User: A tryptophan sits on a strand at this site, beside a helix bearing acidic residues. The target is an NADPH-dependent FMN reductase-like domain-containing protein from Bdellovibrionota. How does my 64-residue minibinder meet it?

Target: MKKIVIIAASDNENLKLAKKFKLLLSKKACEIVLWNLVSIDLPMYTQKREKEKIPGDIFEFMRILEVADSIIFITPEYNGGVPPILSNFLAWISRSGKQDWRKCFNKKQAALATHSGNGGLRVLSALRVQLVYLGMNVIGREVVTTYDNELNQNDLVDVVNQLID

Starting binder: KKRREEFEFRGIIIEVPVDEDDEGDDDDETAASLIRRAKRAQADGEDGDEIRALYRRLVAAVYR

The predicted pose of the binder on its target:
């Protein structure tokens, strides 16, 4: 049975998009966890905070990620790039793996999605490069929505089908 | 046959299939039991530490 993690890097439209992924996956034989990073509200990663105390939530996230088959990243585009909240999450997970910094990502499937004002070309490209560096197999088809362009249901369904194959 | 159970805690939603005949007895360490107890604790207004403890046990039961 597939284990799928959905990560929403912002509230509102990107959280709605994350929940649309969840709704389709709920019809499949899989286990789902959805993380709303805004509500989780991790402290800013610094080397100082890592030395003092790794947040307890990080160890639970790592437990889930280690056995997960796939991760869906739903992200806004801030200043043409990956938002601080998502970069912060990635930093906490990778740094907490110490010498095995890829262990929560390596060889796992990734899917990318965005709701953004201008289609998110830059954020999705930048995130793809980071995830490949972390050893992920990133699905080629992306799910893109904007205020002017509604969700293409066929793209959503195609990505979901690849995640449960 | 399996039904789907869902639990939400602090921006985290966990949804898992559970056996349809699993009533989720309080003495069990199954996903069904832990979800039912966590939902009950939330409805009763229990503090976050108790709910977090049930969440951790749920994670351990599902993600082994």
């Amino acid at each position: 049975m597939k284990k799928i993690v959905i990560i929403a890097a912002s509230d509102n439209e990107n959280l709605k998009l994350a929940k649309k992924f969840k709704l389709l996956l709920s019809k499949k034989a899989c286990e789902i966890v959805l993380w709303n990073l805004v509500s989780i509200d991790l402290p800013m990663y610094t080397q100082k905070r890592e030395k003092e105390k790794i947040p307890g939530d990080i160890f639970e996230f790592m437990r889930i990620l280690e056995v997960a088959d796939s991760i869906i990243f739903i992200t806004p585009e801030y200043n043409g790039g990956v938002p601080p909240i998502l970069s912060n999450f990635l930093a906490w997970i990778s740094r907490s793996g110490k010498q095995d910094w890829r262990k929560c990502f390596n060889k796992k499937q990734a899917a990318l999605a965005t709701h953004s004002g201008n289609g998110g070309l830059r954020v999705l490209s930048a995130l793809r490069v980071q995830l490949v560096y972390l050893g992920m197999n990133v699905i080629g088809r992306e799910v893109v929505t904007t205020y002017d362009n509604e969700l293409n249901q066929n793209d959503l369904v195609d990505v979901v089908n690849q995640l449960i194959d | 046959k399996k039904r789907r159970e869902e639990f939400e805690f602090r921006g985290i939603i966990i949804e898992v299939p559970v056996d349809e005949d699993d009533e989720g007895d309080d003495d069990d360490e199954t996903a069904a039991s832990l979800i039912r107890r966590a939902k009950r604790a939330q409805a009763d207004g229990e503090d976050g530490d108790e709910i977090r403890a049930l969440y951790r046990r749920l994670v351990a039961a599902v993600y082994r």

Advisor: The structures and binding outcomes here are all computer predictions, not measurements. The binder's second strand and the preceding loop pair with the backbone of target I32, L34 and N36, setting binder I12 against that tryptophan, W35. Its first strand reaches target K22 and S26, and its second helix lies along target D57, E60, R63 and I64.

User: Does the R10K, E29D, K39R, Y63F variant show enhanced predicted affinity over the start?

Advisor: No, diminished. Binder R10 loses its salt bridge to target D57 and its hydrogen bond to the I40 backbone, perhaps because lysine cannot span both. Binder F63 touches more of the target, but second-strand packing thins. Binder positions 29 and 39 make no lasting contact.

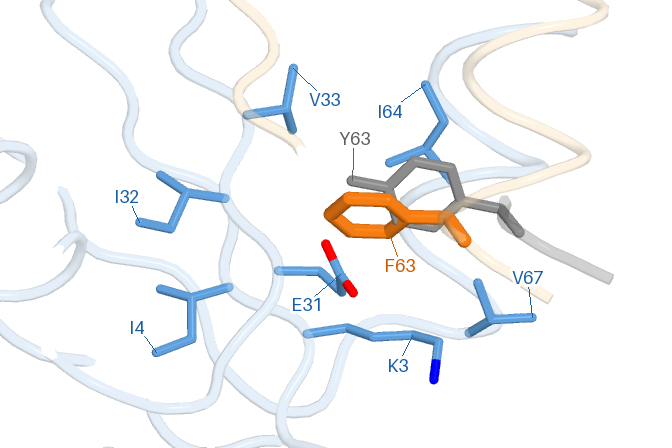
Y63F, with the old side chain gray, the new one orange, and target residues including K3, V33 and I64 blue. These views use one predicted model apiece and draw its polar contacts as dashes; the description keeps to bonds found in a majority of the models.

User: In what direction, if any, would A60L with Y63F move binding?

Advisor: Predicted binding stays about level. Binder L60 rests against target R63, and F63 keeps the tyrosine's partners while adding target V33. The hydroxyl seems dispensable, which casts suspicion on R10K in the previous variant.

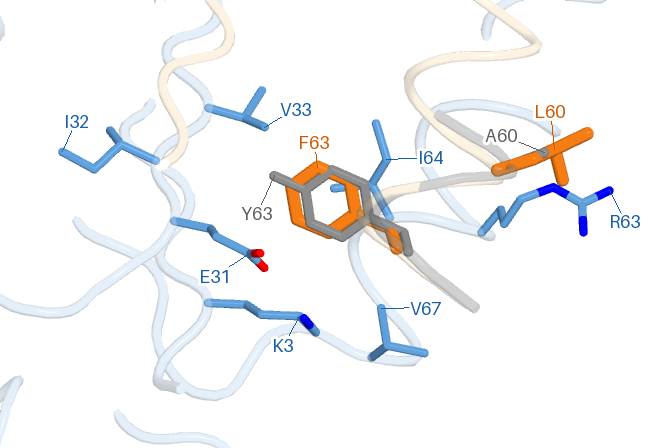
Y63F and A60L near target K3, V33, R63 and V67.

User: Is binding worse or better with R4H, E6D, I12P and V62N?

Advisor: Far worse, as predicted, with no reliable placement of the binder. Proline may distort the pairing strand, and the shorter H4 and D6 may fall short of target S26 and K22, but no cause is isolated.

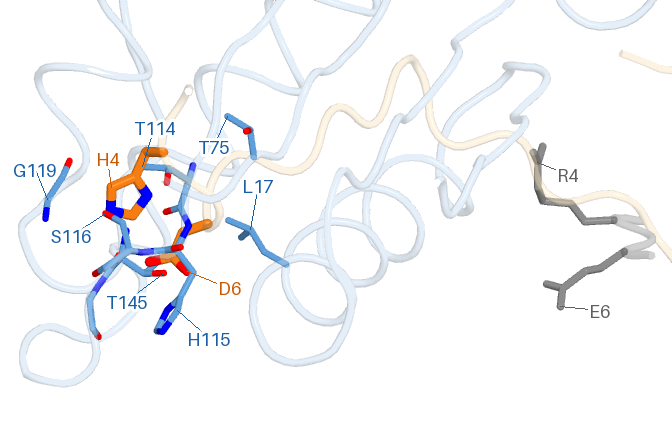
R4H and E6D laid onto the earlier pose, with target L17, H115 and T145.

User: Would swapping the running best for the E6L, V59L variant improve our hit?

Advisor: No, a large predicted setback. Binder L6 cannot form the salt bridge to target K22, and L59 keeps target I64 but loses R63. Second-strand packing also loosens, and new hydrogen bonds from binder Y63 apparently do not compensate.

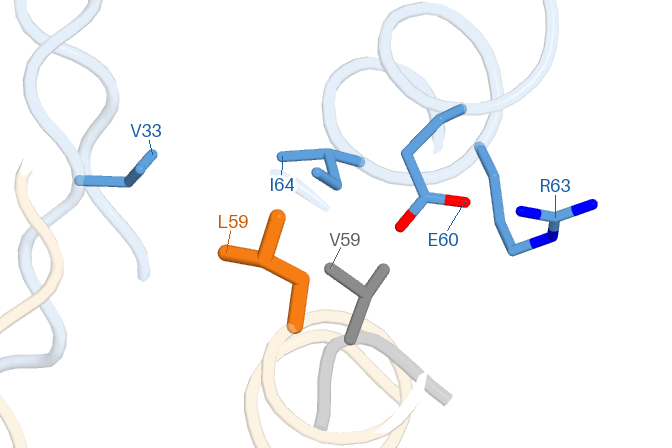
V59L beside target E60, R63 and I64.

User: How do I12W, P17N and Y63L alter the way the binder recognises the target?

Advisor: Modelled recognition is essentially unchanged. Binder W12 reaches beyond target W35 and I40 to D57, E60 and F61, while binder N17 gives up packing against target M1 and E31. Binder L63 keeps the tyrosine's partners. Gains and losses may cancel.

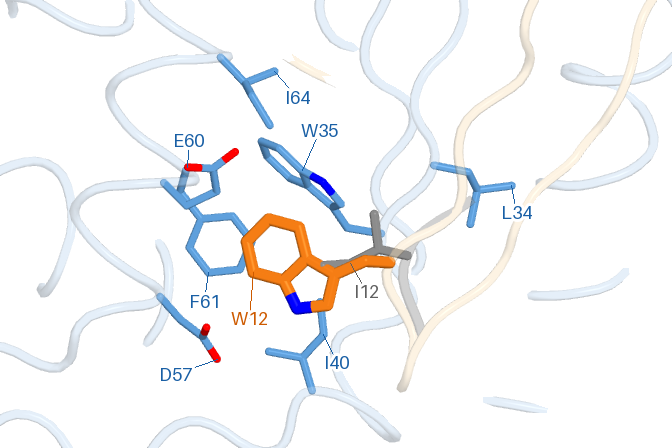
I12W among target W35, I40 and F61.

User: Does the R10N, G11T, A60V variant show enhanced affinity?

Advisor: No, predicted affinity is greatly diminished, and the binding geometry is uncertain. Asparagine lacks the charge that pairs with target D57, and threonine may strain the loop where binder G11 bonds to target N36.

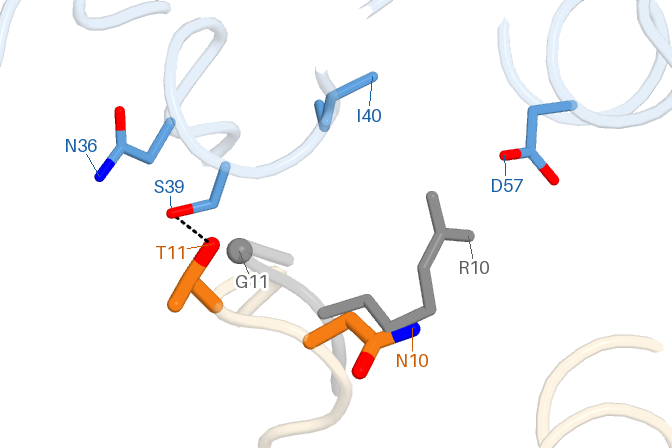
G11T and R10N near target N36, I40 and D57.

User: Which way, if any, would E15S with Y55R move binding?

Advisor: Upward in the prediction, making this the running best. Binder Y55 only leans on target E60, whereas R55 forms salt bridges with both D57 and E60, a plausible source of the gain. Binder S15 sheds contacts with target K22 and S26 but keeps the backbone bond to I32. Neither mutation is tested alone.

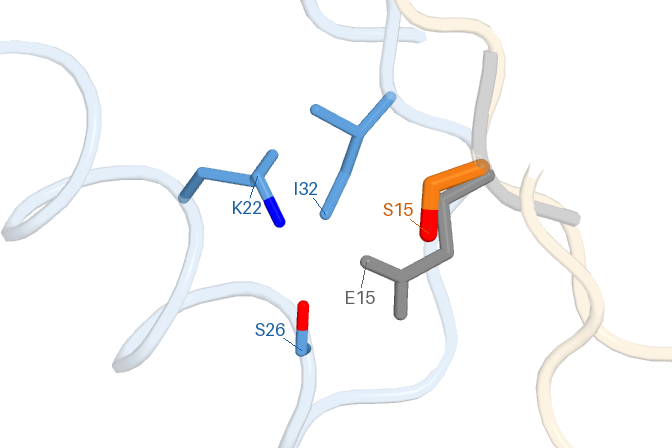
E15S beside target K22, S26 and I32.

User: On that background, is binding worse or better with R4N, I12V, A60V and V62Y?

Advisor: Predicted binding is far worse. Binder R4 hydrogen-bonds to the backbone of target S26, K28 and C30, and asparagine retains only the C30 bond. The smaller binder V12 no longer reaches target F61. Either loss could matter, while binder positions 60 and 62 keep their partners.

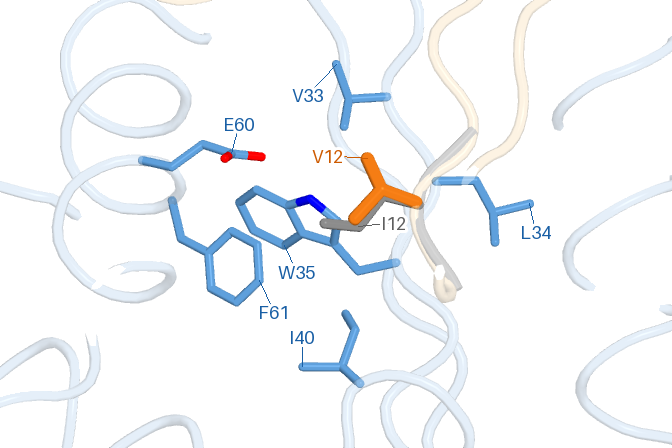
I12V near target W35, I40 and F61.

User: How do R4H, G11E, I13V and R55K alter recognition?

Advisor: It worsens sharply in the model, leaving no trustworthy contacts to read. Replacing arginines that hold the target's backbone and acidic helix could be responsible, as could losing the loop glycine.

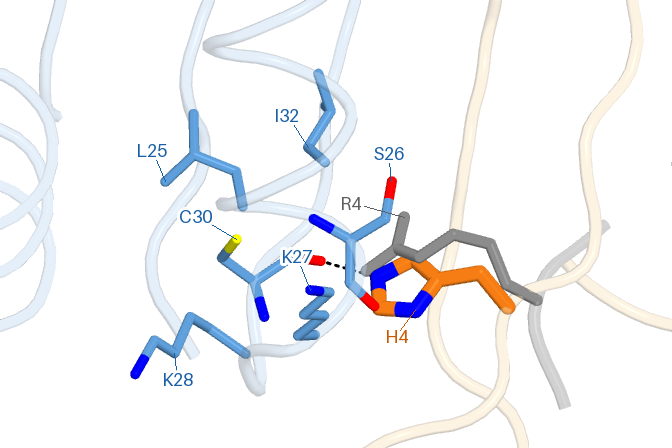
R4H beside target S26, K28 and C30.

User: Would switching to the E6H, V16M, V59I variant improve our hit?

Advisor: No, a major setback is expected, and the complex cannot be modelled dependably. Histidine removes the negative charge facing target K22. The bulkier binder M16 and I59 might also crowd the interface.

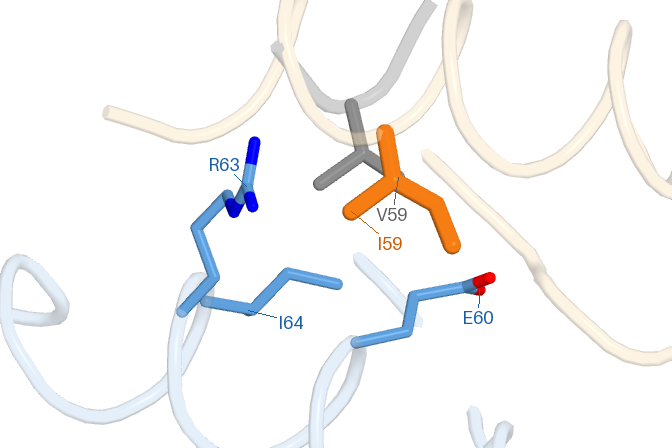
V59I laid onto the earlier pose, with target E60, R63 and I64.

User: Does the R4Y, I13L, A60V, V62I variant show enhanced affinity over the running best?

Advisor: No, computed affinity is diminished. Binder Y4 still touches target S26 but makes none of arginine's hydrogen bonds to the backbone. The other mutated positions keep their contacts, so that loss is the likeliest explanation.

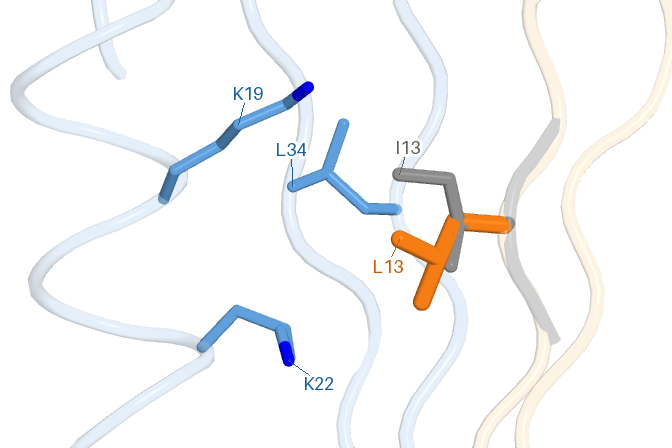
I13L near target K19, K22 and L34.

User: In what direction would G11Q, R55T, V59K and V62T move binding?

Advisor: Steeply downward, by prediction, with no credible docked arrangement. Binder T55 cannot form salt bridges, K59 puts a charge where valine meets target I64, and the loop loses its glycine. Any of these might contribute.

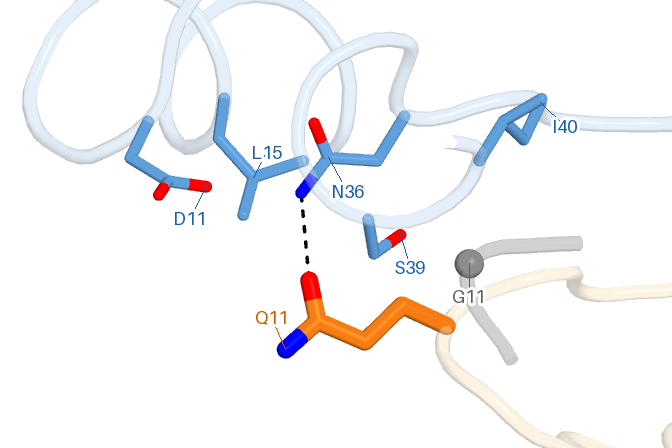
G11Q beside target N36, S39 and I40.

User: Is binding worse or better with I13T, D47P and Y63A?

Advisor: Better, as modelled, and all three mutations enter the running best. The contacts do not explain why. Binder T13 keeps target K22 and L34, P47 makes no stable contact, and A63 trades packing against target K3, V33, I64 and V67 for R63 alone.

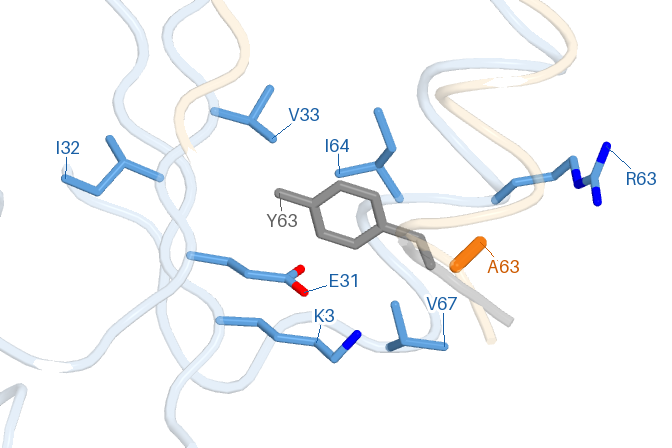
Y63A with target K3, V33, R63 and I64.

User: Would adding P17L, D19P, L34F and A63Y improve our hit?

Advisor: Yes, a predicted improvement, and this becomes the running best. Unlike proline, binder L17 has a backbone NH, which may account for its new hydrogen bond to target E31. Binder Y63 regains its earlier packing, and R56 gains a salt bridge to target D57. Binder P19 and F34 lack steady target contacts, though indirect effects are possible.

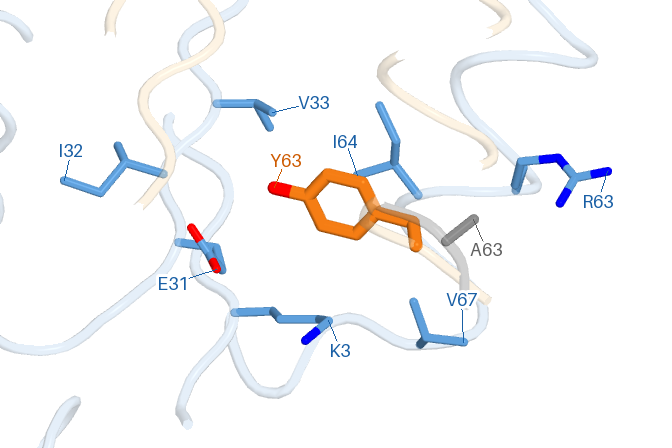
A63Y with target K3, V33, I64 and V67.

User: How do E8D and R64P alter recognition?

Advisor: Predicted recognition is about the same, so neither is kept. Binder position 8 has no lasting partner either way, and P64 only grazes target R63 and V67, much as the arginine grazes V67.

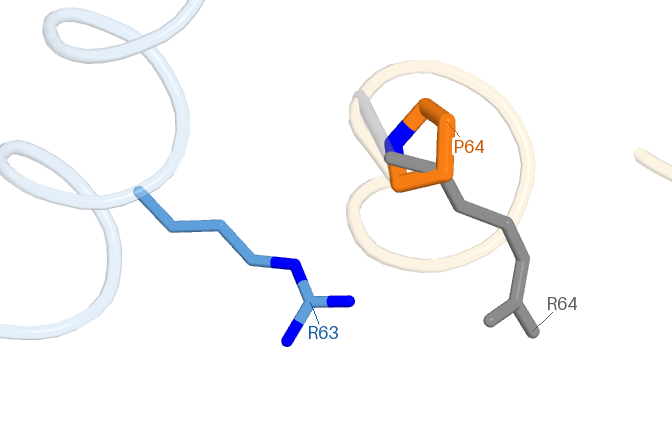
R64P beside target R63.

User: Does the K2L, K39N, D49A variant show enhanced affinity?

Advisor: No, predicted affinity is comparable, and the running best stands. Binder L2 largely lets go of target M1, while binder positions 39 and 49 remain uninvolved. Binder R56 loses its salt bridges to target D57 and E60, suggesting these are expendable.

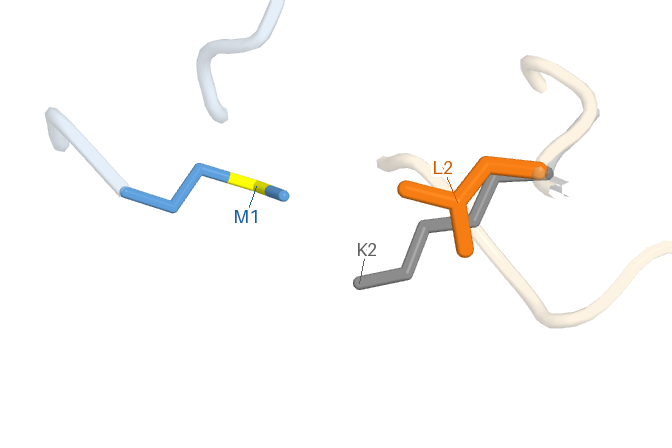
K2L beside target M1.

User: Which design is best overall?

Advisor: The one carrying I13T, E15S, P17L, D19P, L34F, D47P and Y55R, with Y63 restored. It is predicted to bind far better than the start, through a confidently modelled interface.

Final binder: KKRREEFEFRGITISVLVPEDDEGDDDDETAASFIRRAKRAQADGEPGDEIRALRRRLVAAVYR

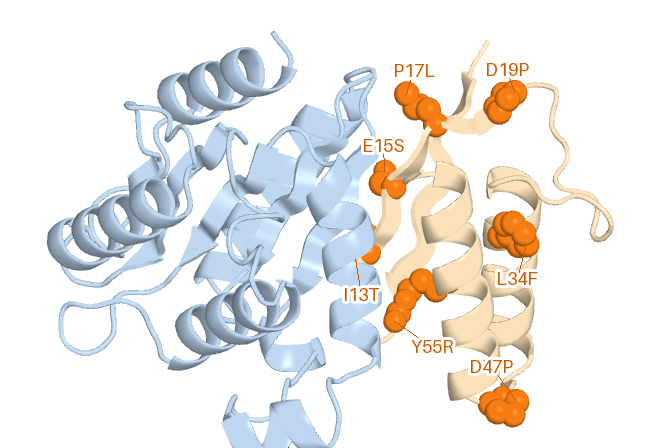
The final complex, with the target pale blue, the binder pale orange, and side chains that differ from the start as orange spheres.

User: What does this target want from a binder?

Advisor: The predictions favor backbone pairing along target E31 to N36, with glycine at binder position 11 and a hydrophobic side chain at least as large as isoleucine at 12, against target W35. Small polar residues suffice at binder 13 and 15, and leucine suits 17.

Around that strand, they favor binder R4 for the backbone of target S26, K28 and C30, binder E6 for target K22, binder R55 for target D57 and E60, and a compact binder V59 against target I64. Binder position 63 is permissive.

Avoid replacing binder R4, E6, G11 or V59, and be wary of changing R10 or R55 or putting proline at 12. Every variant doing so is predicted to bind worse, although each carries other mutations too, so the individual costs remain inferences.